Mutations in an antibody Fv modeled against a ciliate nuclear transport factor 2

The target was nuclear transport factor 2 from Ciliophora: MADFNSVGLQFVQYYYNQFQVNRAELTNLFTDQSMLSFEGEHFRGTQQIIQKFQSLGMQKISHQIVTHDVQPSSTPGGIIIFVTGLLKMDEDAPMKFTQVFHLNQTPSGSYYVHNTVFRLNLG

The starting Fv, numbered sequentially along each chain, was: VH: QVQLVQSGAEVKKPGSSVKVSCKASGGTFSSMILSWVRQAPGQGLEWMGGIIIALGITNYAQKFQGRVTITADESTSTAYMELSSLRSEDTAVYYCARNLLRLPNLALDVWGQGTTVTVSS VL: QSVLTQPPSVSEAPRQRVTISCSGSSSNIGSNDVNWYQQLPGKAPKLLIYYNDDRPSGVSDRFSGSKSGTSASLAISGLQSEDEADYYCAAWDNSLREGVFGGGTQLTVL

All structures and binding effects below were predicted by computation, and none was measured.

With heavy-chain L103V in place in the first trial, binding was predicted to be stronger than for the starting design. The leucine, in CDR-H3, had formed a backbone hydrogen bond to Q13 on a target helix. Valine kept that bond and also packed against target Q13 and Y14. Its shorter, β-branched side chain probably sat more snugly on the helix. This variant became the running best.

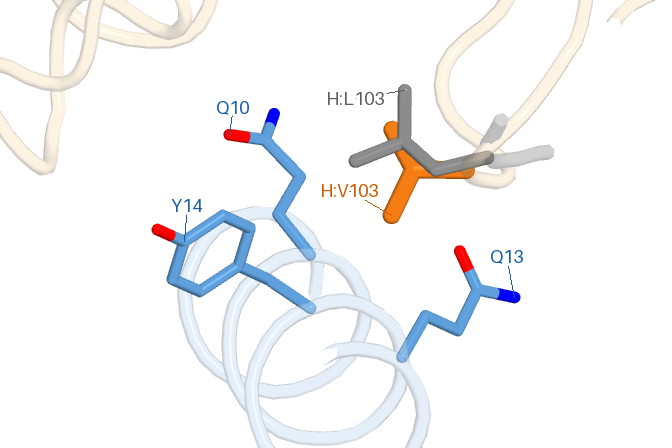
Heavy-chain L103V beside target Q10, Q13 and Y14, with the old side chain in gray, the new one in orange and target residues in blue. Here and below, any dashes link polar atoms that lie close in one sampled model; only those that persist from model to model count as bonds in the text.

Once heavy-chain I33Q was introduced in CDR-H1, the Fv became a tighter binder in the prediction. Isoleucine could only pack against target Q10, whereas glutamine both packed and hydrogen-bonded to it. Giving the Q10 amide a polar partner was a plausible source of the gain. Nearby, heavy-chain S30 also came to rest on target A2 and bonded to its backbone. The mutation was carried forward.

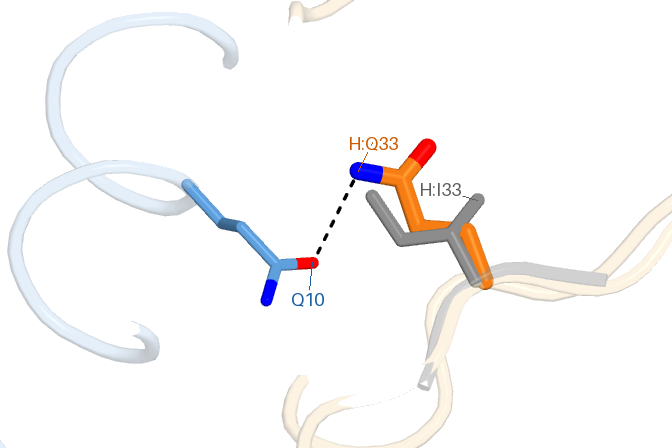
Heavy-chain I33Q with target Q10.

Heavy-chain S31Y, also in CDR-H1, gave a predicted interface far poorer than that of the running best. Serine had donated a hydrogen bond to the backbone of target D3, and its own backbone had bonded to target Q10. Tyrosine retained the Q10 bond and lay against target D3, S6 and V7, but the D3 bond disappeared, as did the contacts of heavy-chain S30 with target A2. The added bulk apparently could not compensate for disturbing the hold on the target's N-terminus, and S31 was retained.

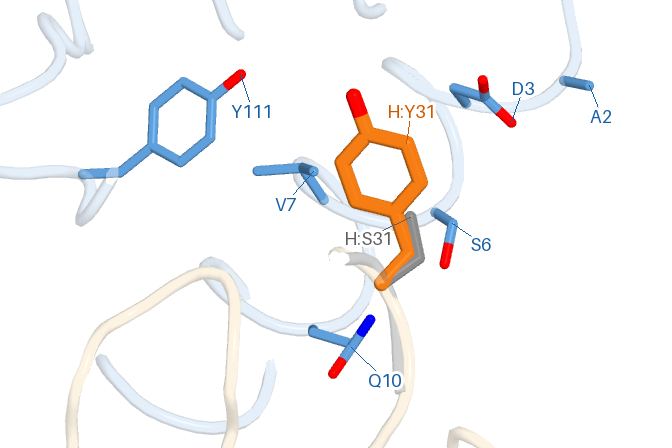
Heavy-chain S31Y with target A2, D3, S6, V7, Q10 and Y111.

When heavy-chain L55I was modeled in CDR-H2, the complex was destabilized. Leucine and isoleucine both packed against the aromatic target residues F11 and Y14, so the contacts did not explain the difference. Moving the branch closer to the backbone may have spoiled the fit against the rings. The running best kept its leucine.

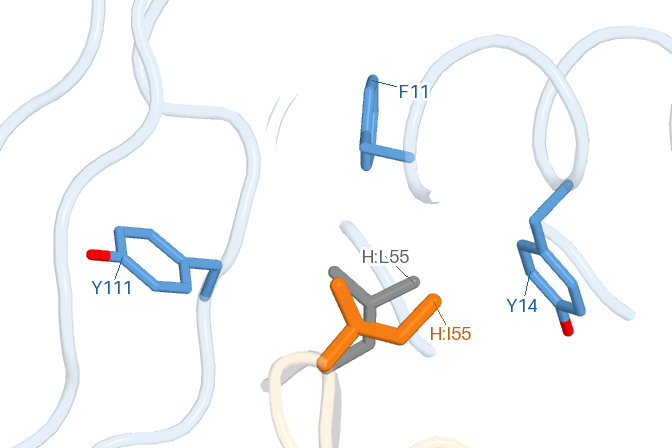
Heavy-chain L55I with target F11, Y14 and Y111.

With heavy-chain A54S in place, predicted binding was much weaker than for the running best. This CDR-H2 alanine had packed on target V7 and formed a backbone-to-backbone hydrogen bond with target Y111. Serine preserved both and added a hydrogen bond to target Q10, but heavy-chain Q33 lost its own bond to that residue. The hydroxyl may have competed for Q10 while being a poor neighbor for the nonpolar V7. New packing of heavy-chain L101 on target S6 and L9, and of heavy-chain R102 on target Q13, did not offset the loss, and the mutation was dropped.

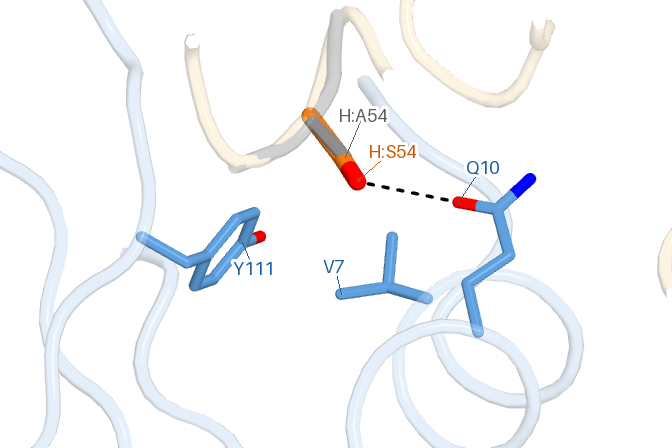
Heavy-chain A54S with target V7, Q10 and Y111.

Once heavy-chain V103A was introduced, the Fv became a far weaker predicted binder. Valine had packed against target Q13 and Y14 and bonded to Q13 through its backbone. Alanine only grazed Q13, and the backbone bond passed to heavy-chain L101. The two methyl groups of valine therefore seemed important both for covering the helix and for positioning the loop. V103 stayed.

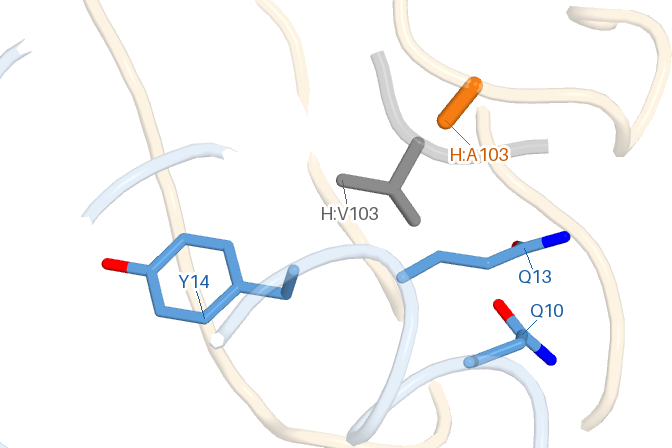
Heavy-chain V103A with target Q10, Q13 and Y14.

The computed interface for heavy-chain S31D was much worse than that of the running best. Aspartate kept the backbone bond to target Q10 but traded serine's bond to the target D3 backbone for one to target S6. The changes spread further: heavy-chain L55 left target Y14, packed on Q10 and took over the Y111 backbone bond from heavy-chain A54. Heavy-chain L101 lost its packing on target Q10, and light-chain N94 reached target V21.

Like tyrosine, aspartate failed to preserve the D3 bond, suggesting that this site called for a small hydrogen-bond donor. A negative charge near the acidic D3 may have added to the penalty. The mutation was not kept.

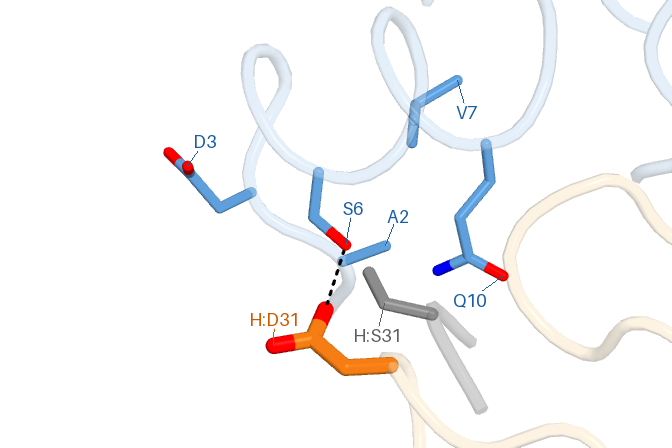
Heavy-chain S31D with target A2, D3, S6, V7 and Q10.

When the reversion heavy-chain V103L was modeled, the complex was strongly destabilized. No reliable binding arrangement emerged, so the contacts of valine with target Q13 and Y14 could not be compared with new ones. Leucine had been accommodated in the starting design, but this variant also carried heavy-chain Q33, which may have made the longer side chain harder to fit. Valine had now outperformed both a larger and a smaller residue, and it remained in place.

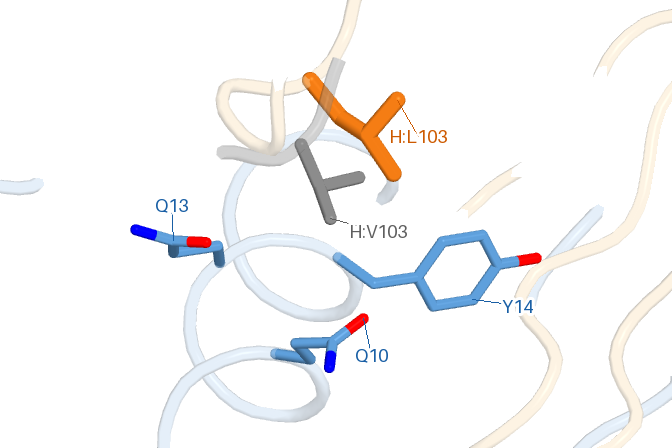
Heavy-chain V103L with target Q10, Q13 and Y14.

With heavy-chain S30K in place in CDR-H1, binding was expected to be stronger than for the running best. Serine had packed on target A2 and bonded to its backbone. Lysine instead reached a target strand, packing against Y111 and donating a hydrogen bond to the backbone of G109. Its long aliphatic stem suited an aromatic neighbor and its amino group suited a backbone carbonyl, which probably outweighed the contacts given up. The mutation joined L103V and I33Q in the running best.

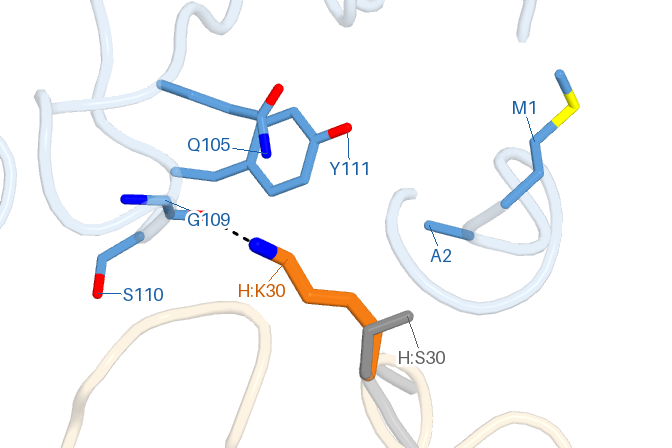
Heavy-chain S30K with target M1, A2, Q105, G109, S110 and Y111.

Once heavy-chain L55Q was introduced, the Fv was predicted to be a much weaker binder. The model could not place it on the target with confidence, so any explanation was tentative. Leucine had rested on target F11 and Y14, where a polar amide would probably have been costly to bury. Together with the isoleucine trial, this suggested that both the hydrophobicity and the shape of leucine mattered. L55 was retained.

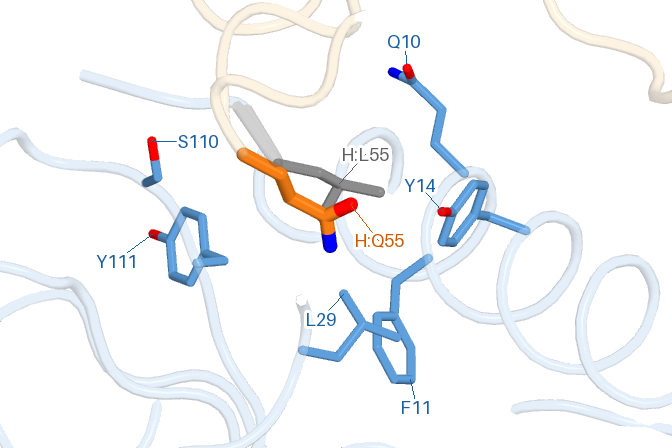
Heavy-chain L55Q, laid onto the earlier design's pose, with target Q10, F11, Y14, L29, S110 and Y111.

For heavy-chain L101F in CDR-H3, the predicted interface was worse than that of the running best. Leucine had packed on target Q10, while phenylalanine made only glancing contact with target S6, Q10 and Q13. Heavy-chain P104 gained packing on target N17, but the hydrogen bond between heavy-chain Q33 and target Q10 was lost, as it had been with A54S. The rigid ring seemed to unsettle the arrangement around Q10 without seating well itself, and it was not adopted.

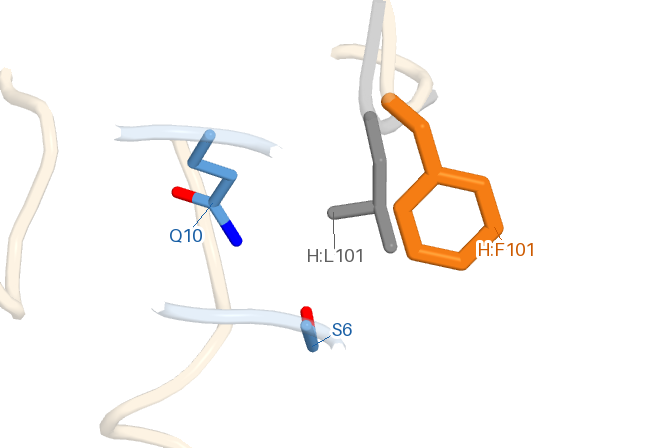
Heavy-chain L101F with target S6 and Q10.

When heavy-chain G56A was modeled in CDR-H2, the complex was destabilized. Glycine and alanine each made only marginal contact with target S110, leaving the loss unexplained by the contacts. Glycine permits backbone angles that are unfavorable for other residues, and the loop may have needed that freedom to present heavy-chain A54 and L55. The running best was unchanged.

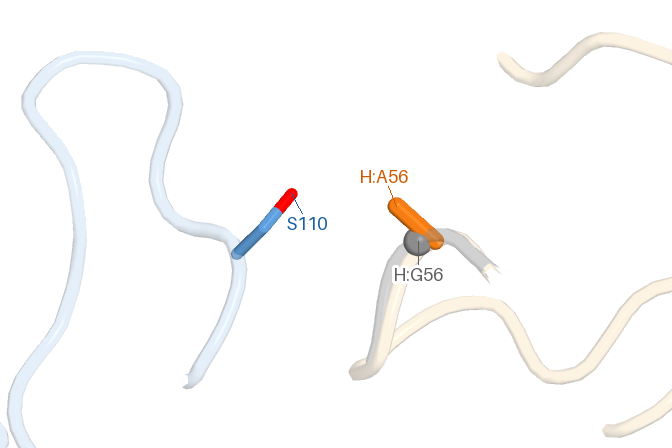
Heavy-chain G56A with target S110.

With heavy-chain G56L in place, predicted binding was far weaker than for the running best. Glycine had only brushed target S110, and the leucine variant yielded no dependable bound structure to inspect. The greater penalty for the larger side chain was consistent with limited room next to the target, possibly on top of strain in the loop. Glycine was kept.

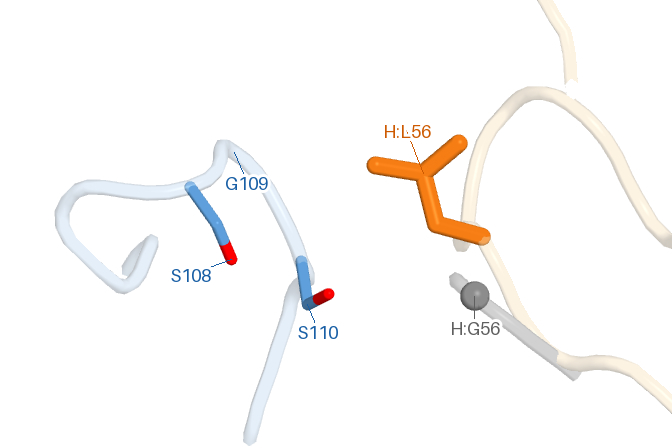
Heavy-chain G56L with target S108, G109 and S110.

Once heavy-chain I57A was introduced in CDR-H2, the Fv became a tighter predicted binder. Alanine still packed against target Y14, as isoleucine had, and heavy-chain I52 recovered a contact with Y14 that had been present in the starting design. Trimming the side chain may have relieved crowding and let the loop settle around the ring. The mutation was carried forward.

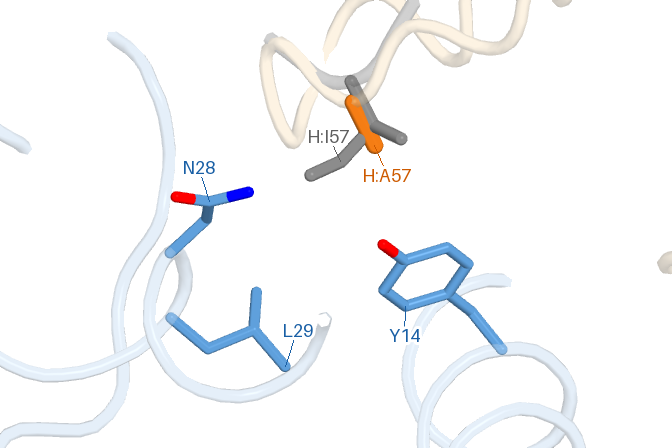
Heavy-chain I57A with target Y14, N28 and L29.

The best design overall thus combined heavy-chain S30K, I33Q, I57A and L103V with an unchanged light chain. Its interface was modeled with confidence, and its predicted binding was far better than that of the starting design.

Its sequence was: VH: QVQLVQSGAEVKKPGSSVKVSCKASGGTFKSMQLSWVRQAPGQGLEWMGGIIIALGATNYAQKFQGRVTITADESTSTAYMELSSLRSEDTAVYYCARNLLRVPNLALDVWGQGTTVTVSS VL: QSVLTQPPSVSEAPRQRVTISCSGSSSNIGSNDVNWYQQLPGKAPKLLIYYNDDRPSGVSDRFSGSKSGTSASLAISGLQSEDEADYYCAAWDNSLREGVFGGGTQLTVL

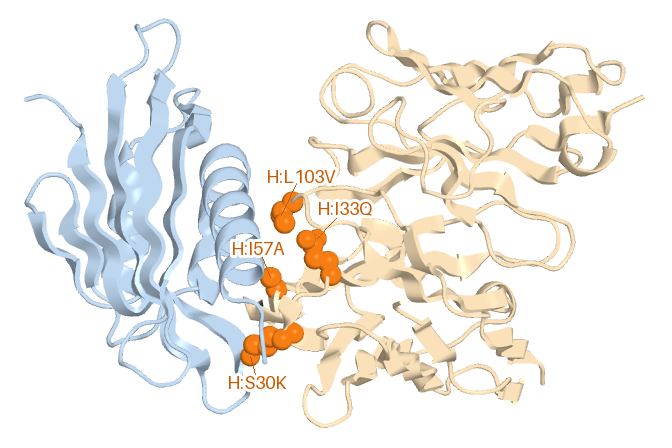
The final complex, with the target in pale blue, the Fv in pale orange and the side chains that differ from the start as orange spheres.

The predictions favored a binder whose heavy chain covered the target helix from V7 to Y14, with polar partners for Q10 and Q13 and well-fitted aliphatic groups for V7, F11 and Y14. On the polar side, heavy-chain Q33 and the S31 backbone bonded to target Q10, the small S31 hydroxyl reached the target D3 backbone, and the V103 backbone bonded to target Q13. On the nonpolar side, the preferred heavy-chain residues were alanine at 54 against target V7, leucine at 55 against F11 and Y14, valine at 103 against Q10, Q13 and Y14, and a small alanine at 57 sharing Y14 with I52.

The adjacent target strands offered further anchorage. The heavy-chain A54 backbone paired with target Y111, and a long hydrogen-bond donor was favored at heavy-chain 30, where lysine ultimately packed on target A2 and Y111 and bonded to Q105 and the G109 backbone. At the periphery, heavy-chain T28 rested on target A2 and light-chain R97 on target N22, although neither was varied.

Within the heavy chain, the predictions argued against bulk or negative charge at 31, polar side chains at 54 and 55, β-branching at 55, replacing glycine at 56, an aromatic ring at 101, and shrinking or lengthening the valine at 103. New contacts did not pay off in the models when they came at the expense of the established hydrogen bonds to target Q10 and D3.